A phenylalanine set among helical leucines is the most distinctive residue of this site on UPF0122 protein D3P08_15680 from Paenibacillaceae. The binder is a 64-residue miniprotein with three helices.

Target sequence: MKENEPDALARTTRINLLFDFYESLLTEKQRTILTYYYHDDFSLGEIASEFGISRQAVYDNIKRAEGALESYEEKLSLLEKHERLMRLADKLEQDVNAIVTNEWDKRSLIEAIGQFRAAEGTAKEGGESSWQHLKA

Starting binder: MTKREAIARAYGAILSRLREANREQFEEIGAMVDDPEAVERILERLERSERRLARLVRLALRLA

A model of the two together, with the target as the first chain:
Amino acid sequence: MKENEPDALARTTRINLLFDFYESLLTEKQRTILTYYYHDDFSLGEIASEFGISRQAVYDNIKRAEGALESYEEKLSLLEKHERLMRLADKLEQDVNAIVTNEWDKRSLIEAIGQFRAAEGTAKEGGESSWQHLKA
Amino acid sequence: MTKREAIARAYGAILSRLREANREQFEEIGAMVDDPEAVERILERLERSERRLARLVRLALRLA
Repeated sequence: MKENEPDALARTTRINLLFDFYESLLTEKQRTILTYYYHDDFSLGEIASEFGISRQAVYDNIKRAEGALESYEEKLSLLEKHERLMRLADKLEQDVNAIVTNEWDKRSLIEAIGQFRAAEGTAKEGGESSWQHLKA
Repeated sequence: MTKREAIARAYGAILSRLREANREQFEEIGAMVDDPEAVERILERLERSERRLARLVRLALRLA
């Protein structure tokens, strides 16, 4: 709300990734409210009706849940480690292009690096792509 | 040092650091959360990531 569209997208992306990493550490209430808001795309009003509370109270609950996610990231750095793994995949792709000379082997390895990226960051199990594609 | 040895040393060191960090985080998570199933799920995710990277590195070394 306070941020421009690109900044809002970046923050939403970050929160979705944090939720992916840390949802098992949240309370059931926090997990449910974030699922409605981010996963199921419910409005604050729709969530308010579901919980029998005001829209302001829903907003406050979402912000507290987001704060909990950020607190876990401050201590555990799982998202930061994931981002580092993505950068390692980029570097390995560069190293492959410099070192491996057989074009079939090079293509094979680049495909495997792509599959690694998908499994780490964009697959259903732990990826932002799973959130966006499924909306579920 | 050959190019293959440089890759093996660089990514071997990264894998070793990842394993050590996961071990350290087990204590921190346990101190923050009184839910052993939640702790186990996070650790399994971390170990899965490490195994994926190790497989990728082995493939790269085989092809280099």

All structures and binding outcomes here are computational estimates, and none has been measured. Each trial makes substitutions in the best design so far.

## Trial 1

Gln25Phe/Met32Asp changes the binder's second helix, where Gln25 hydrogen-bonds to target Lys81 and the Leu76 backbone, and Met32 lies against target Tyr72 and Lys75. The variant is predicted to bind far worse, with no reliable pose. Lost hydrogen bonds or a carboxylate in place of nonpolar packing could be responsible.

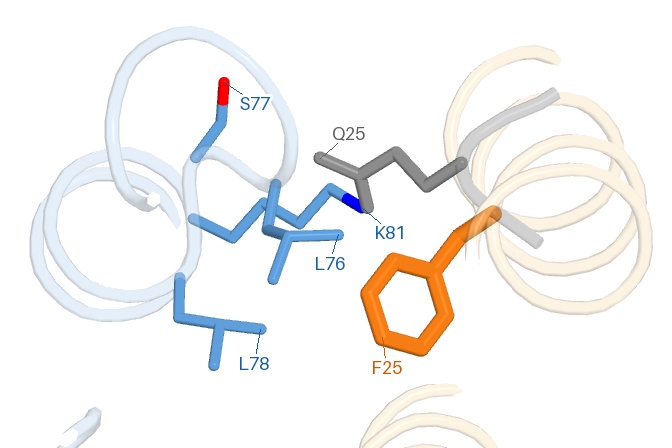
Gln25Phe near target Leu76 and Lys81, with the old side chain gray, the new one orange and target residues blue. Here and below, any dashes link polar atoms that lie close in one sampled model; a bond that most other predictions lack is treated as absent in the text.

## Trial 2

Tyr11Met/Arg45His replaces a tyrosine that hydrogen-bonds to target Asp95 and the Leu92 backbone, and an arginine that meets target Phe21 and the Asp20 backbone. Predicted binding is much weaker, and the binder cannot be placed confidently. Both replacements may fall short of the old polar partners.

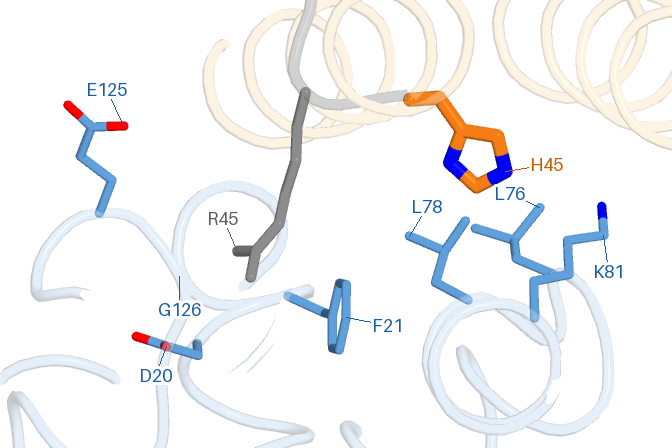
Arg45His, overlaid on the earlier pose, near target Asp20 and Phe21.

## Trial 3

Tyr11Phe/Ser49His removes two hydroxyls, one bonded to target Leu92 and Asp95, the other to target Glu120. This pair is predicted to bind far more weakly. Its pose is uncertain, so the cost of the missing hydroxyls cannot be separated from that of histidine's bulk.

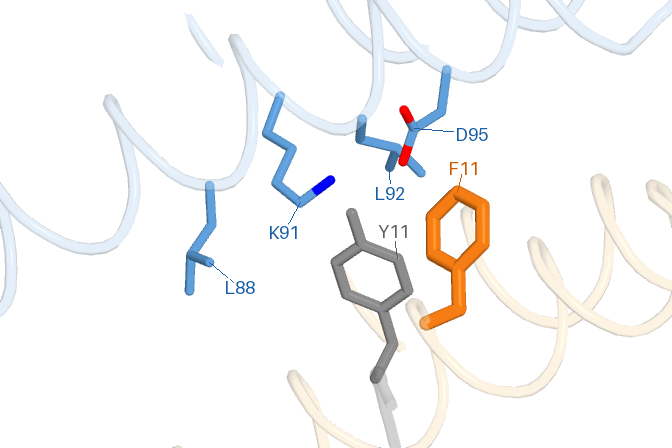
Tyr11Phe beside target Leu92 and Asp95.

## Trial 4

Tyr11Met/Ala64Ser alters the tyrosine at target Leu92 and Asp95, along with the terminal alanine resting on target Ile99. The design is predicted to bind worse. No dependable pose emerges, but methionine lacks the ring and serine may suit an isoleucine neighbor poorly.

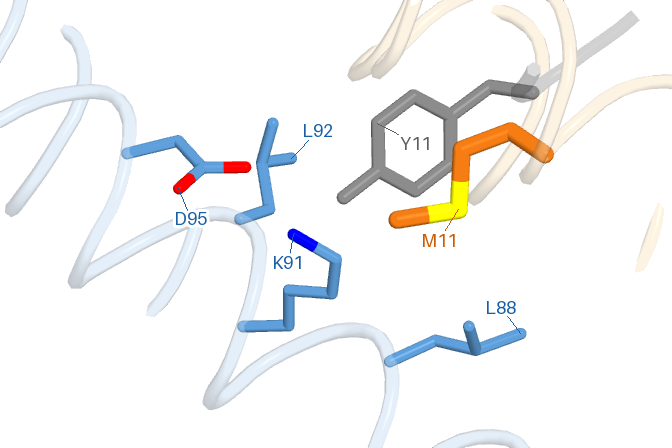
Tyr11Met among target Leu88, Lys91, Leu92 and Asp95.

## Trial 5

Gln25Asn/Leu56Trp shortens the amide that reaches target Leu76 and Lys81 and enlarges a leucine nestled among target Leu92, Ala112, Ile113 and Phe116. Weaker binding is predicted, without a trustworthy pose. Tryptophan may be too large for that space, though its effect is not isolated.

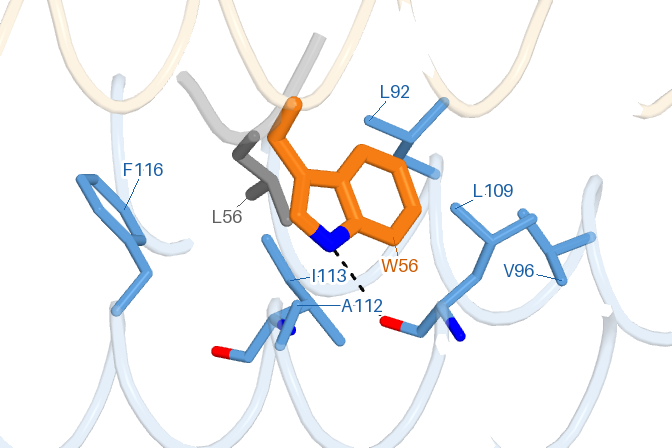
Leu56Trp among target Leu92, Ala112, Ile113 and Phe116.

## Trial 6

Tyr11His/Glu28Phe exchanges the tyrosine bonded to target Leu92 and Asp95, and a glutamate that grazes target Lys75. The variant is predicted to bind better and becomes the best design so far.

Binder His11 rests on target Lys91 and Leu92 without the old hydrogen bonds, while Phe28 finds no lasting partner. Elsewhere, binder Asn22 bonds to target Lys81, and binder Val57 replaces Leu56 against target Leu92. The gain may come from these adjustments, since the substituted residues' own contacts do not explain it.

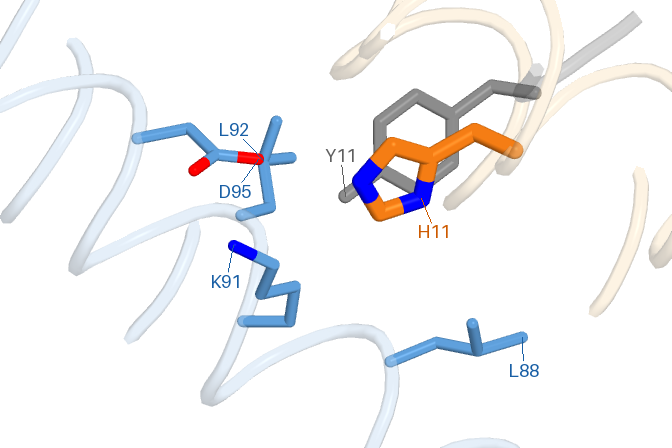
Tyr11His beside target Lys91, Leu92 and Asp95.

## Trial 7

His11Tyr/Leu18Ile/Gln25Asn/Glu50Ala spans all three helices. Beforehand, His11 touches target Lys91 and Leu92, Leu18 target Lys81, Gln25 the target's Lys75 backbone, and Glu50 target Leu85. The combination is predicted to bind more tightly and is carried forward.

The restored tyrosine hydrogen-bonds to target Asp95 and the backbones of Lys91 and Leu92. Binder Ile18 spreads across target Lys81, Arg84 and Leu85, and binder Asn25 bonds to the target's Leu76 backbone. Alanine keeps the contact with target Leu85 without placing a charge there. Any of these could contribute.

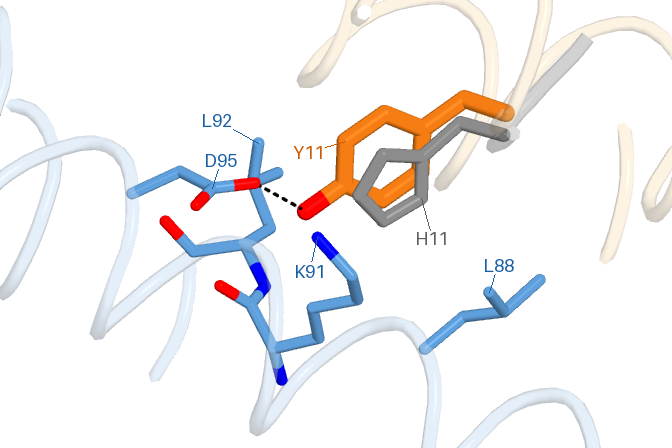
His11Tyr among target Leu88, Lys91, Leu92 and Asp95.

## Trial 8

Asn22Tyr/Leu59Ala changes a loop residue that brushes target Leu78 and Lys81, and a leucine lying on target Leu109. The result is predicted to bind much worse. Tyrosine makes no stable contact, alanine hardly reaches target Leu109, and binder Ile18 leaves target Lys81 and Arg84. Thinner packing is a likely cause.

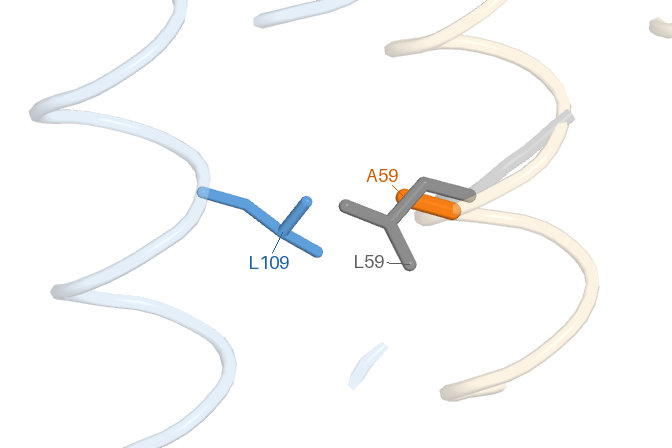
Leu59Ala opposite target Leu109.

## Trial 9

Leu53Lys/Leu56Ala replaces two leucines that meet target Phe116. The first also covers target Leu85, Leu88 and Ala89, the second target Ala112 and Ile113. Predicted binding is far weaker, with no convincing pose. Burying a charge while shrinking its neighbor probably disrupts this hydrophobic patch.

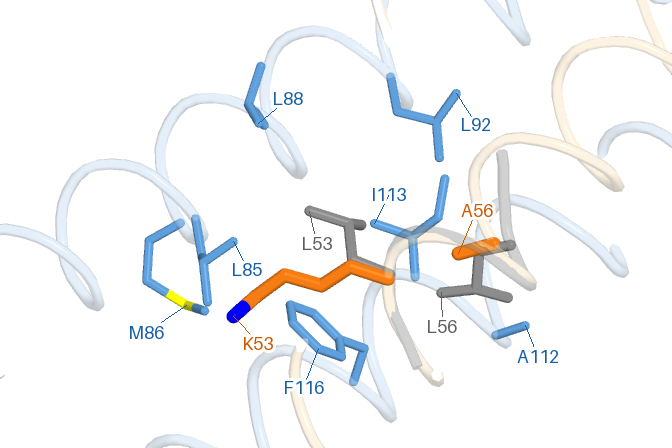
Leu53Lys/Leu56Ala, overlaid on the earlier pose, near target Leu85, Leu88 and Phe116.

## Trial 10

Asn22His/Arg48Leu involves an asparagine that skims target Leu78 and Lys81 and an arginine with no regular partner. The pair is predicted to bind far worse. Histidine only grazes target Lys81, leucine remains unengaged, and binder Ile18, Met32 and Ile42 each lose a contact. The substituted positions offer no clear explanation for so large a drop.

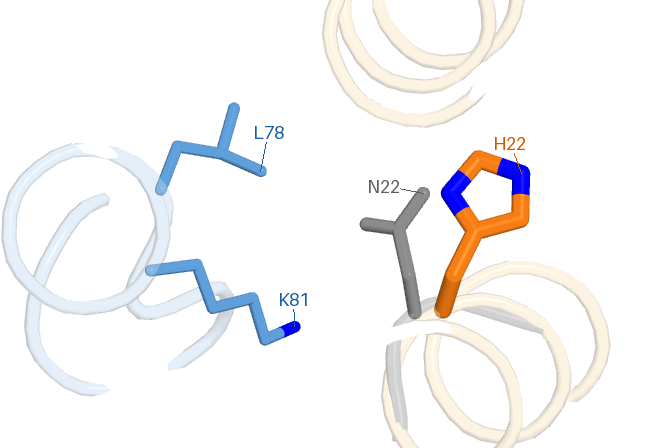
Asn22His near target Leu78 and Lys81.

## Trial 11

Leu61Ala/Ala64Leu moves bulk toward the binder's tip, where Leu61 lightly touches target Ile99 and Ala64 sits against it. The variant is predicted to bind more weakly. Leu64 reaches target Val96, Ile99 and Val100, but Ala61 disengages, and binder Ile7 and Val57 lose target Ile99 and Leu92, respectively. Those losses may outweigh the added packing.

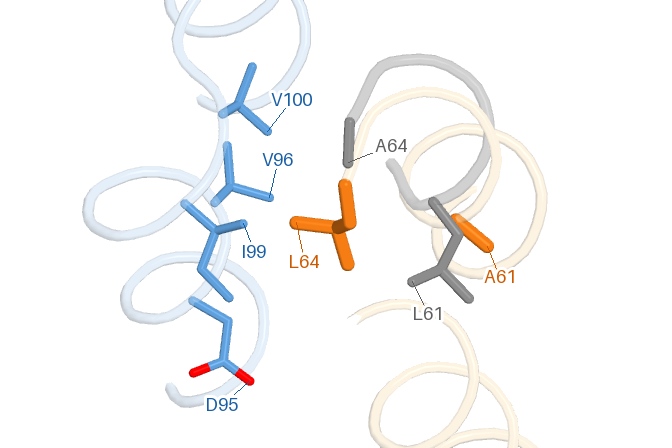
Leu61Ala/Ala64Leu beside target Val96, Ile99 and Val100.

## Trial 12

Asn22His/Phe28Glu changes the loop asparagine at the edge of target Leu78 and Lys81, and a phenylalanine lacking any consistent contact. This design is predicted to bind better, and both substitutions are kept.

Binder Glu28 forms a salt bridge with target Lys75, whose backbone now bonds to binder Asn25. His22 has no steady partner, but the backbones of binder Ile18 and Glu20 gain hydrogen bonds to target Lys81. These polar links plausibly explain the gain. Asn22His also appears in trial 10, so it does not guarantee improvement.

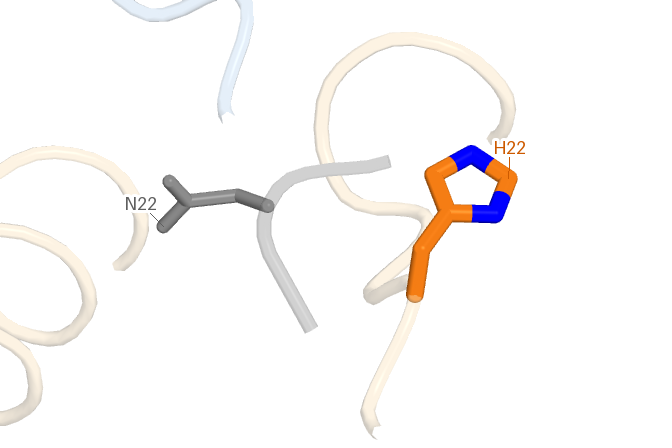
Asn22His, with the old binder overlaid on the new pose and no target residue near enough to draw.

## Trial 13

In Ala38Tyr/Arg48Gln/Leu56Tyr/Leu63Ser, the outgoing alanine touches target Ser24 and the arginine is unengaged. Leu56 meets target Ala112, Ile113 and Phe116, and Leu63 target Asp105 and Leu109. Much worse binding is predicted, and the pose is unresolved. Crowding by the tyrosines or lost packing at serine may contribute.

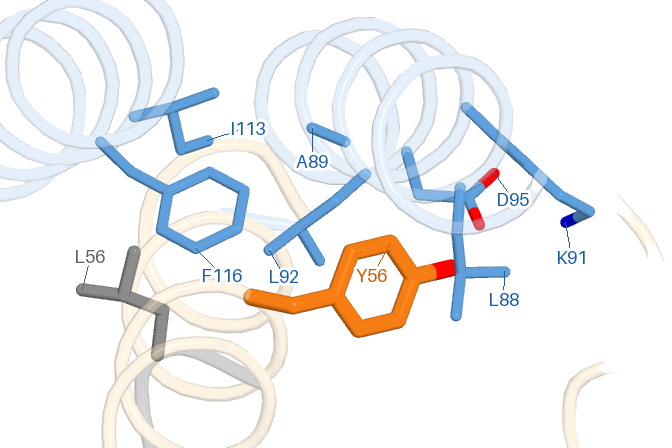
Leu56Tyr, overlaid on the earlier pose, near target Leu92, Ile113 and Phe116.

## Trial 14

Val33Phe/Arg52Ser alters residues lying against target Tyr72 and Phe116, respectively. The design is predicted to bind far more weakly and has no reliable placement. Serine is probably too short to cover an aromatic ring as arginine does, and phenylalanine may crowd the binder's loop.

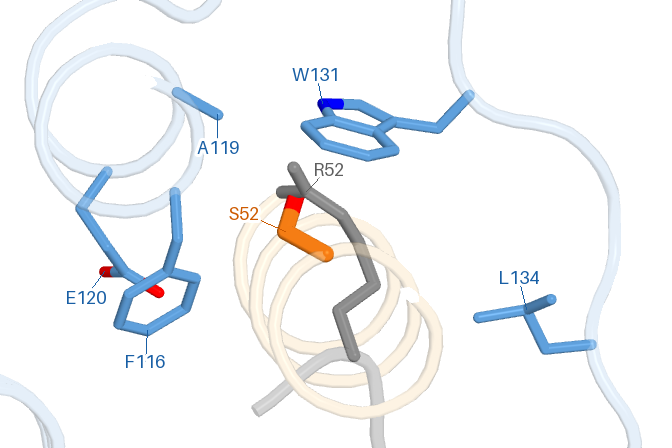
Arg52Ser near target Phe116, Ala119 and Glu120.

## Trial 15

Ile18Asn/Ile29Glu makes two isoleucines polar. The first spans target Lys81, Arg84 and Leu85, the second target Tyr72, Lys75 and Leu76. Predicted binding is much worse. Asparagine touches target Lys81 and bonds to Arg84, while glutamate retains only target Lys75. The new hydrogen bond apparently cannot repay the lost hydrophobic contacts.

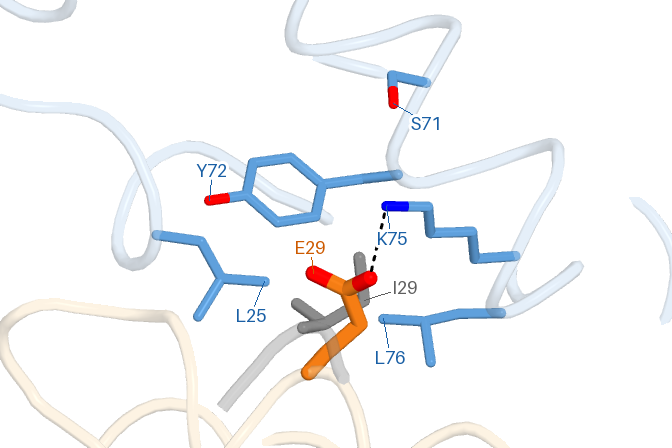
Ile29Glu beside target Tyr72, Lys75 and Leu76.

## Trial 16

Ile18Trp/Leu56Ile reshapes the side chains facing target Lys81, Arg84 and Leu85, and target Ala112, Ile113 and Phe116. The variant is predicted to bind far worse. Tryptophan keeps only target Lys81, and isoleucine trades target Phe116 for Leu92. Both replacements are hydrophobic, which suggests that shape also matters.

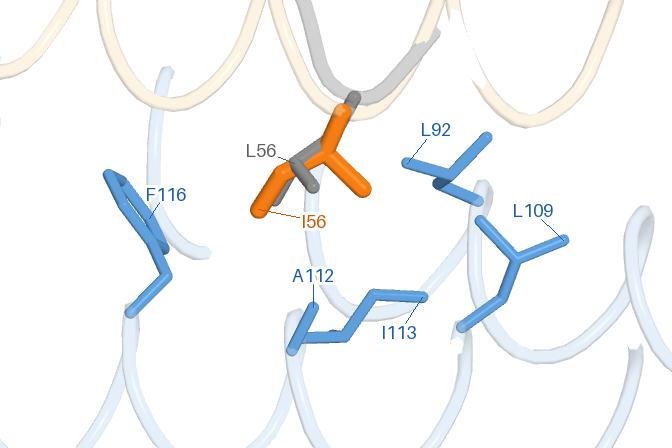
Leu56Ile among target Leu92, Ala112, Ile113 and Phe116.

## Trial 17

Arg17Lys/Phe26Leu/Glu28Lys/Arg52Lys replaces, in order, an arginine near the like-charged target Arg84, a ring on target Leu76, the salt-bridge partner of target Lys75, and an arginine on target Phe116. Far weaker binding is predicted. The binder shifts, and the first three positions disengage, although Lys52 keeps target Phe116 and pairs with target Glu120. Repulsion between binder Lys28 and target Lys75 is one possible cause.

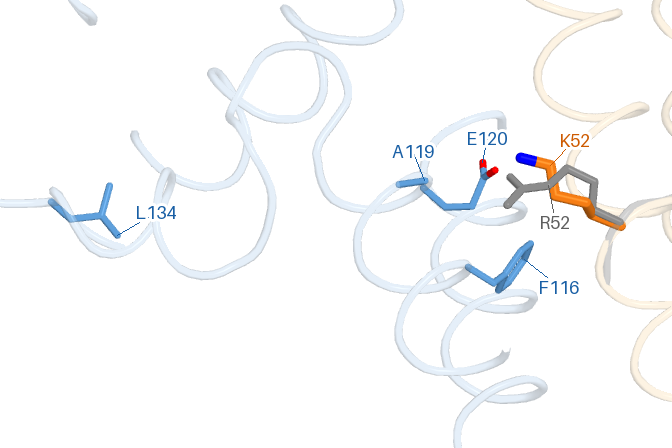
Arg52Lys beside target Phe116 and Glu120.

## Trial 18

Asn25Gln/Ser49Gly/Ala50Asn/Leu63Gln changes two residues hydrogen-bonded to the target, at the Lys75 backbone and Glu120, plus an alanine grazing target Leu85 and a leucine on target Asp105 and Leu109. The set is predicted to bind much more weakly, with no credible pose. Glycine may loosen the helix, and amides may suit the target's leucines poorly.

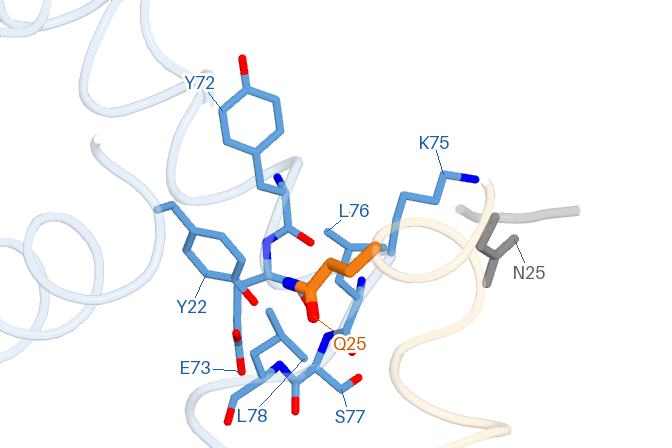
Asn25Gln, overlaid on the earlier pose, near target Lys75 and Leu76.

## Trial 19

Leu46Glu/Leu56Asn replaces one leucine against target Leu78 and Lys81 and another against target Ala112, Ile113 and Phe116. This variant is predicted to bind far worse, and its position is uncertain. Stripping water from polar groups at these largely nonpolar surfaces is probably costly.

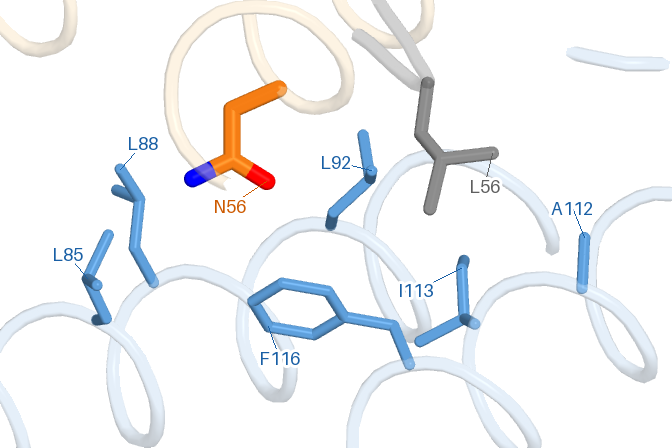
Leu56Asn, overlaid on the earlier pose, near target Ala112, Ile113 and Phe116.

## What the predictions favor

The best design overall comes from trial 12 and is predicted to bind far better than the start. It carries Leu18Ile/Asn22His/Gln25Asn/Glu50Ala, with Tyr11 and Glu28 restored.

Final binder: MTKREAIARAYGAILSRIREAHRENFEEIGAMVDDPEAVERILERLERSARRLARLVRLALRLA

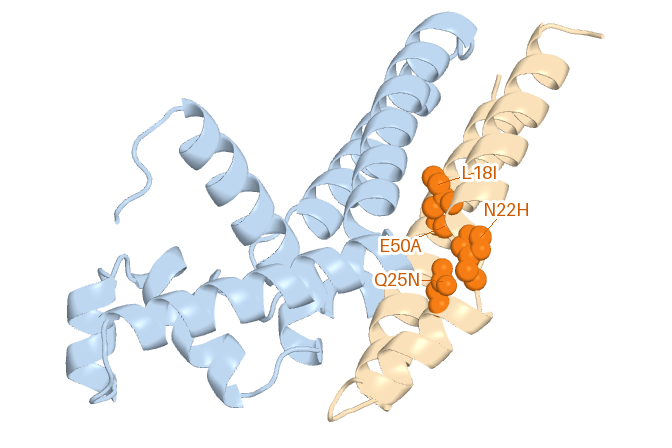
The final complex, with the target pale blue, the binder pale orange and side chains that differ from the start as orange spheres.

The predictions favor a stripe of binder leucines at 46, 53, 56, 59 and 63, covering target Leu78, Leu85, Phe116 and Leu109. Binder Arg52 adds cover over target Phe116, and binder Ile18 and Ile29 extend the packing to target Arg84, Tyr72 and Leu76. Every variant replacing binder Leu56 is predicted to bind worse, though always alongside other substitutions.

Around this core, the favored binder has Tyr11 bonding to target Asp95 (histidine is also tolerated), Asn25 and Glu28 holding target Lys75, and Ser49 reaching target Glu120. Since no substitution is tested alone, these preferences are inferences. The predictions argue against making the core polar, trimming its leucines to alanine, or forcing large aromatic rings into its aliphatic positions.